Target, a sigma-70 family RNA polymerase sigma factor from Actinomycetota: MGRKVMGAGAKATQAQRLEESKLLQAVARGDMDALRRLYRSFERPLFSLGMRWLCDPQLAEELVQEVTFRIWRRAKSFDEARGAAGSWIFGVARNVASDLARARGRDPTPVADPPAREEPWDEDAAWRGWQLAQTLRRLSIQQQKVIELVYMVQMTQAEAAEVLGIPLGTVKTRLYHGLRRLRRELEGMGLMEEGRG

Starting binder, an 87-residue miniprotein: MKEKLEEIYERLEDLSLKELFKESLEIIKEIASQSKNEDFEEYSISMFEALYQEFSASKDKDYLLNFVMAFIKILMDIIEFEEEEEE

A model of the two together, with the target as the first chain:
């Protein structure tokens, strides 16, 4: 039986987990600013997840809104001893997606590779995997463009420099910093330690 | 490195979507295991699986294969930078 466990044994940064837990506990106390800060960290990952599960941008927007609403109403039920805040939020998102699919008469289409859907999910690791997948969106737009041209379009660095109208040295610098940022994320070093460009 | 990427492409280009994921994951594990960092392989697998699910939404095998090759090349370049930063 070939079972794959996504992200088994991977550890999110301790600082990142602590900050998310602190924000969620503050939301439980009625702190609206904590909810806004938490929203900023989960909005884009949840929208991407909603697109995958529901295949409809309007429903994906509704997912993000409903998850935000349920966090506000249910944060008091979060128990740090039972799991990480990200895992709790991911669980809320799964329930919201299921509810939205039923309410609209839709069955969420599984667009992911079937083996990934047939394996047990570690919800905390899945949440971390989604946050890691958003790493490209955390890079500057200038870094993203260079990475897309060189890796997705398969241009040489000189060709990318010509297309972008920038010096070759600038292309090299943007690639280096972009790839170095990705490496730190892949090494478990969180954004909190790599906010500098 | 070009010869290795061409060999990888030939392994992947004619696979079904199901086999593409499995074979790509094995290649990702092999490459990522070359890093000296203990967490690199697990995080690379997690990131790949999440991105693969996003890109597979298109159901466009050629687009998905292009993404897989881009991800592999990025990992190889990251590991090369790691080696260059050692003294």
């Amino acid at each position: 039986m070939g079972r794959k466990v996504m992200g088994a044994g991977a550890k999110a940064t301790q600082a990142q987990r602590l900050e998310e837990s602190k924000l969620l506990q503050a939301v439980a106390r009625g702190d609206m600013d904590a909810l806004r800060r938490l929203y900023r960290s989960f909005e884009r990952p949840l929208f991407s997840l909603g697109m995958r599960w529901l295949c409809d941008p309007q429903l994906a927007e509704e997912l993000v809104q409903e998850v935000t609403f349920r966090i506000w109403r249910r944060a008091k039920s979060f128990d740090e001893a039972r799991g990480a805040a990200g895992s709790w939020i991911f669980g809320v998102a799964r329930n919201v997606a299921s509810d939205l699919a039923r309410a609209r008469g839709r069955d969420p289409t599984p667009v992911a590779d079937p083996p990934a859907r047939e394996e047990p999910w570690d919800e905390d690791a899945a949440w971390r995997g989604w946050q890691l997948a958003q790493t490209l969106r955390r890079l500057s737009i200038q870094q993203q463009k260079v990475i897309e041209l060189v890796y997705m379009v398969q241009m040489t660095q000189a060709e990318a420099a010509e297309v972008l109208g920038i010096p070759l040295g600038t292309v090299k610098t943007r690639l280096y910093h972009g790839l170095r940022r990705l490496r730190r994320e892949l090494e478990g070093m969180g954004l909190m330690e790599e906010g500098r460009g | 490195m070009k010869e290795k990427l061409e060999e990888i492409y030939e392994r992947l280009e004619d696979l079904s979507l199901k086999e593409l994921f499995k074979e790509s994951l094995e290649i990702i594990k092999e490459i990522a295991s070359q890093s000296k960092n203990e967490d690199f392989e697990e995080y690379s697998i997690s990131m790949f699986e999440a991105l693969y699910q996003e890109f597979s939404a298109s159901k466009d095998k050629d687009y998905l294969l292009n993404f897989v090759m881009a991800f592999i090349k990025i990992l190889m370049d990251i590991i090369e930078f790691e080696e260059e930063e050692e003294e």

The site was a largely helical surface, with hydrophobic target residues such as L132, Y151, M152, L179, L182 and L186 lying among charged ones such as R183 and E187. The binder met it mainly through its third and fourth helices. Nothing here was measured, and every structure and outcome is a computed prediction. Each variant was built on the baseline, meaning the best design up to that point.

The first variant combined M47L, Y52H and D77I, which were predicted to strongly disfavor complex formation relative to the starting design. The binder's M47 had rested against target L132, L182 and L186, its D77 had hydrogen-bonded to target Y151, and its Y52 had no consistent partner. The variant could not be placed reliably on the target. Isoleucine cannot make aspartate's hydrogen bond, and leucine is less flexible than methionine, but either or both could have mattered. The baseline stayed as it was.

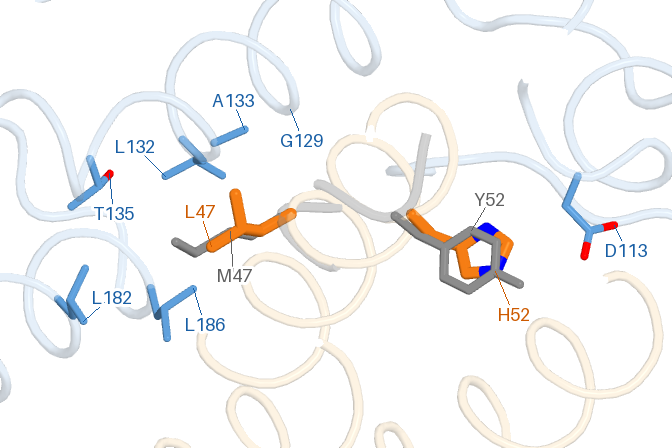
M47L and Y52H laid onto the earlier pose near target D113, L132, L182 and L186, with old side chains in gray, new ones in orange and target residues in blue. These views use one predicted model apiece and draw its polar contacts as dashes; only those that persist from model to model count as bonds in the text.

The sequence containing A50Y was predicted to bind more tightly. Alanine in the binder's third helix had touched only target G129 and W130, whereas tyrosine kept both and reached L49, F90 and A133 as well. Glycine and alanine leave room on a helix surface, and the ring probably filled that space. The binder also shifted, bringing its E54 into a salt bridge with target R52 and its F81 against target Y176. A50Y joined the baseline.

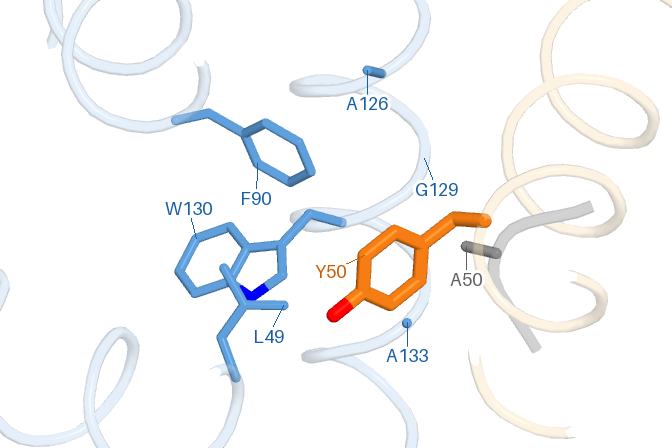
A50Y with target L49, F90, G129, W130 and A133.

F40L, E42K and E49F together appeared to impair binding in the model. Along the third helix, the smaller L40 still touched target L186. E42 had formed a salt bridge with target R128, and lysine put a like charge beside that arginine. F49 found target W121 and A126 where glutamate had no regular contact, but the binder moved, and its L51 and E54 lost target A133 and R52. The charge reversal was a plausible culprit, though it was not tested alone. None of the three was kept.

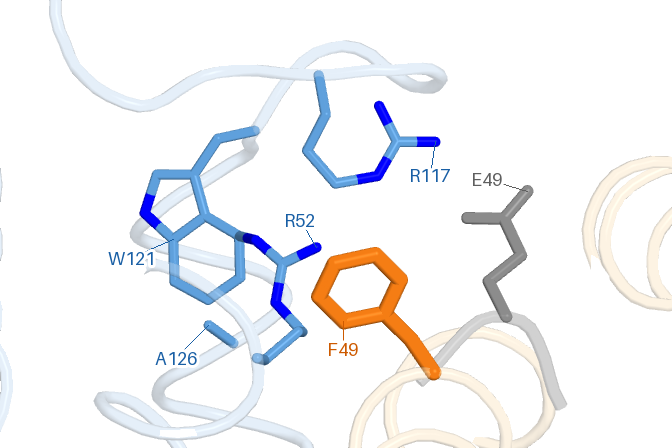
E49F with target R52, R117, W121 and A126.

With F40R in place, the target was predicted to be engaged far worse than by the baseline. The binder's phenylalanine had lain against target L186, and with arginine there was no dependable model of the complex. A charged group likely made a poor neighbor for that leucine, so F40 stayed.

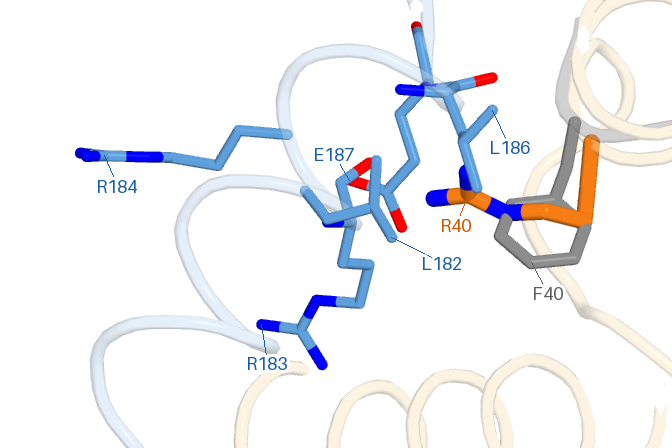
F40R laid onto the earlier pose, near target L182, R183, L186 and E187.

The Y43N variant was expected to associate more readily than the baseline. The binder's tyrosine, a helical turn from F40, had spread across target R128, L132, L186 and G188. Asparagine kept only the two leucines but added a hydrogen bond to the backbone of L186. A short amide suits an exposed backbone group, and that bond may have been worth more than the ring's wider coverage. Although the binder's E85 lost a salt bridge with target R180, Y43N was carried forward.

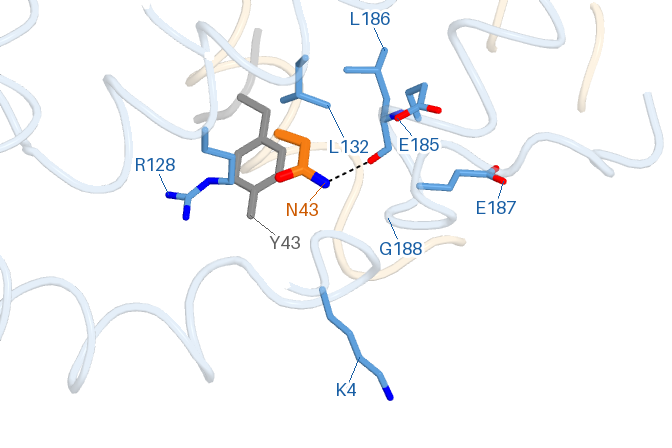
Y43N with target R128, L132, L186 and G188.

For Q53N, predicted binding moved neither up nor down to any clear degree. Glutamine in the third helix had only grazed target R117 and W121, and the shorter asparagine had no lasting contact. There was apparently little to lose, and the baseline kept Q53.

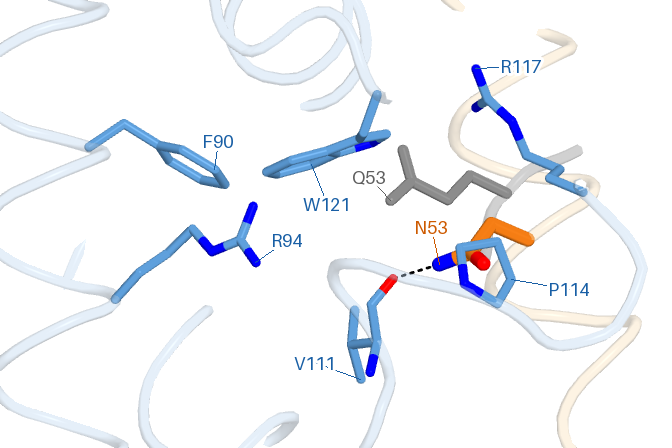
Q53N with target F90, R94, R117 and W121.

A57V seemed to leave modelled complex formation essentially unaffected. Alanine, farther along the same helix, had no steady partner, while valine reached target P110. One small hydrophobic contact at the margin was seemingly too little to matter, and the mutation was not kept.

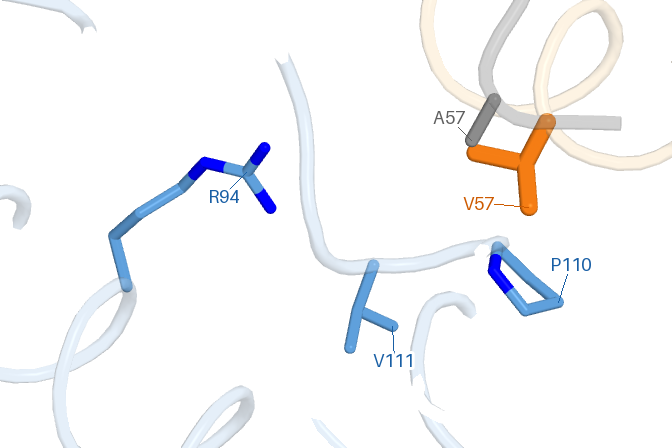
A57V with target R94, P110 and V111.

The sequence containing F40E was predicted to bind far more loosely. The contact with target L186 disappeared, and the binder took up a different position in which the glutamate paired with target R180. That salt bridge belonged to another arrangement and did not make up for the loss. With both charges faring badly, position 40 appeared to need a nonpolar side chain, and F40 remained.

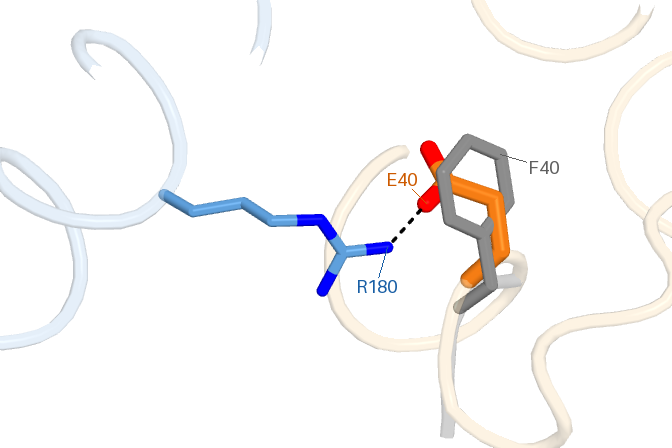
F40E with target R180, the old binder laid onto the new pose.

D77Y appeared to impair predicted binding severely. Aspartate in the fourth helix had both touched and hydrogen-bonded to target Y151, while tyrosine touched L179 instead. The binder shifted, its F81 lost target L179, and its E85 lost a hydrogen bond to target Y176. The likely lesson was that a compact hydrogen-bond acceptor held this helix in register, a job the bulky ring did not take over. D77 was retained.

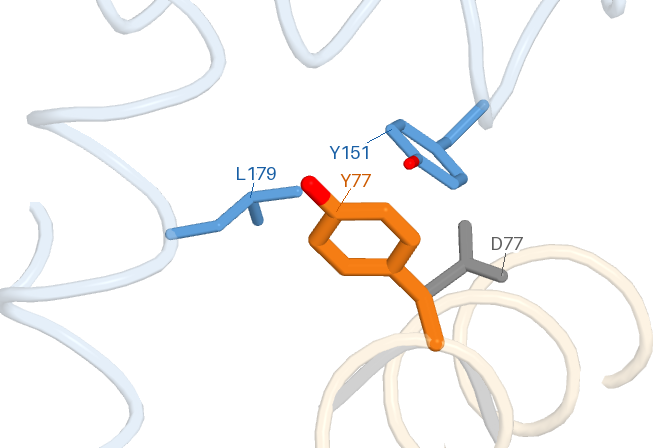
D77Y with target Y151 and L179, the old binder laid onto the new pose.

With D39P, F55L and I74H in place, the target was expected to be engaged much worse than by the baseline. The binder's D39 had only brushed target L186 and E187, its F55 had leaned on M152, and its I74 had sat against Y151. No trustworthy pose emerged. Proline can disrupt a helix, leucine offers less surface than phenylalanine, and histidine adds polarity to a hydrophobic contact, so there were several possible causes. All three were dropped.

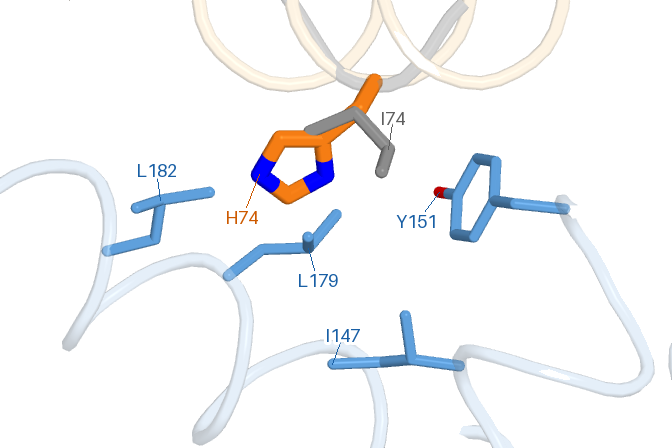
I74H laid onto the earlier pose, near target I147, Y151, L179 and L182.

The N43V variant was predicted to associate far less readily than the baseline. Asparagine had touched target L132 and L186 and bonded to the latter's backbone, whereas valine gave no convincing complex. Valine's side chain cannot make that bond, but the earlier tyrosine had managed without it. Perhaps valine offered neither the amide's bond nor the ring's reach, and its branched shape also suits helices poorly. N43 stayed.

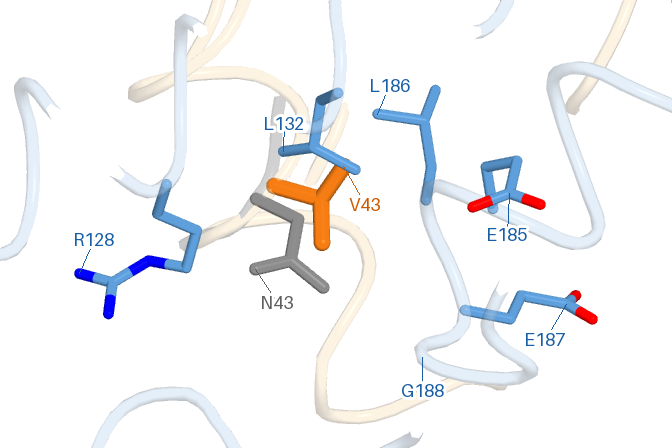
N43V laid onto the earlier pose, near target R128, L132, L186 and G188.

For Q53I, F81M and E85D together, the computed direction of binding was upward. In the third helix, I53 settled against target R52, where glutamine had only skimmed R117 and W121. In the fourth, M81 kept phenylalanine's contacts with target Y176 and L179 and added R180. D85 held the salt bridge with target R183 but gave up the hydrogen bond to Y176. Meanwhile the binder's Y63 replaced its F55 against target M152. Nonpolar side chains can lie along an arginine's aliphatic stem, which may have helped, but no single mutation could be credited. All three entered the baseline.

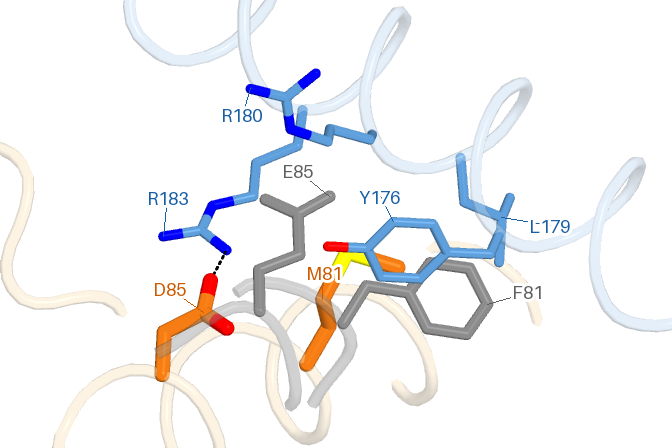
F81M and E85D with target Y176, L179, R180 and R183.

A57V, tried on this new baseline, seemed to make no real difference to predicted complex formation. This time neither alanine nor valine had a consistent target partner. The salt bridge between binder E42 and target R128 vanished without apparent cost, a distant change that the local contacts did not explain. A57 remained.

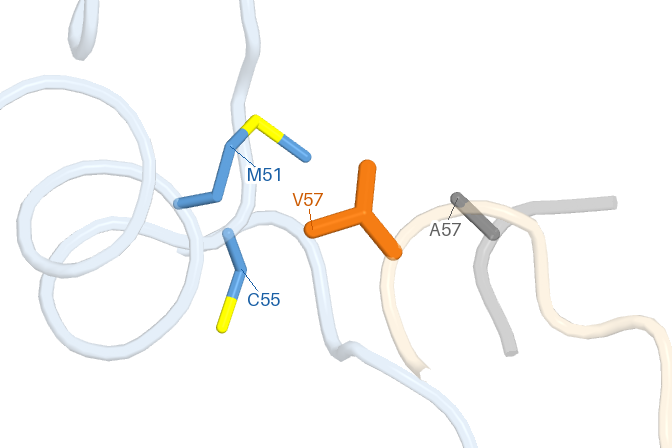
A57V with target M51 and C55.

The sequence containing N43M, A57K and D77L was predicted to bind much more loosely. It gave up the binder's hydrogen bonds to the backbone of target L186 and to target Y151, and it could not be positioned with any certainty. A57 had no steady contact to lose. The earlier single mutations pointed to positions 43 and 77, though this combination could not separate them. The baseline was unchanged.

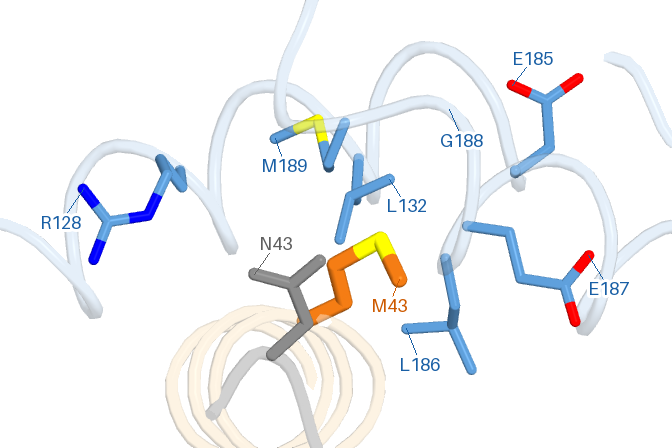
N43M laid onto the earlier pose, near target R128, L132, L186 and G188.

S46I appeared to have little or no effect on computed binding. Serine in the third helix had lightly touched target A125, R128 and G129, while isoleucine sat firmly against A125, R128 and L132. However, the binder's I53 lost target R52, so one contact may simply have been traded for another. The mutation was not adopted.

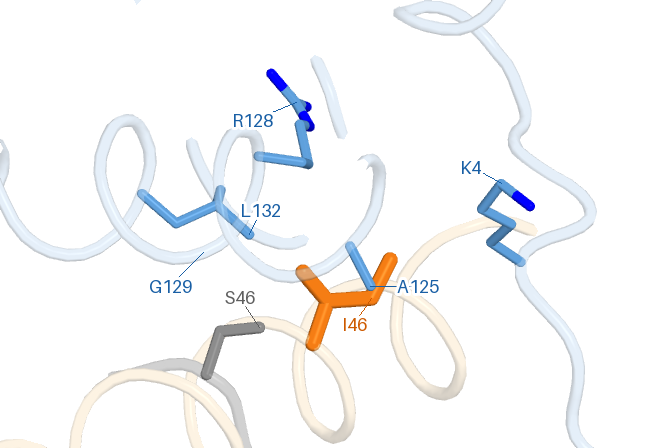
S46I with target A125, R128, G129 and L132.

The best design overall carried Y43N, A50Y, Q53I, F81M and E85D. It was predicted to bind far better than the starting design, with a confidently modelled interface.

Final binder: MKEKLEEIYERLEDLSLKELFKESLEIIKEIASQSKNEDFEENSISMFEYLYIEFSASKDKDYLLNFVMAFIKILMDIIEMEEEDEE

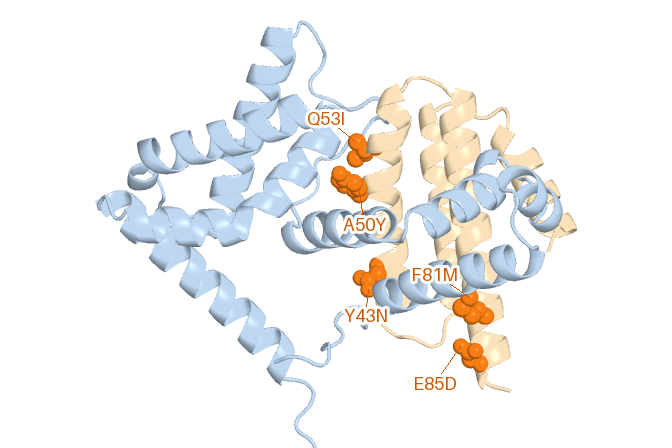
The whole final complex, with the target in pale blue, the binder in pale orange and side chains that differ from the start as orange spheres.

For this target, the predictions favored hydrophobic packing held in place by a few short polar side chains. On the binder's third helix, that meant phenylalanine at 40 against target L186, asparagine at 43 bonding to the same residue's backbone, and tyrosine at 50 over target G129, W130 and A133. On the fourth, it meant aspartate at 77 bonding to target Y151. These positions had the support of single mutations.

Less directly, the models favored nonpolar side chains at binder positions 47, 74 and 81 against the target's leucines and tyrosines, isoleucine at 53 against target R52, and aspartate at 85 paired with target R183. They argued against either charge at 40, valine at 43 and tyrosine at 77, and every combination that put a hydrophobic residue at 77 also fared poorly. Extra hydrophobic contact at 46 or 57 brought no clear predicted gain.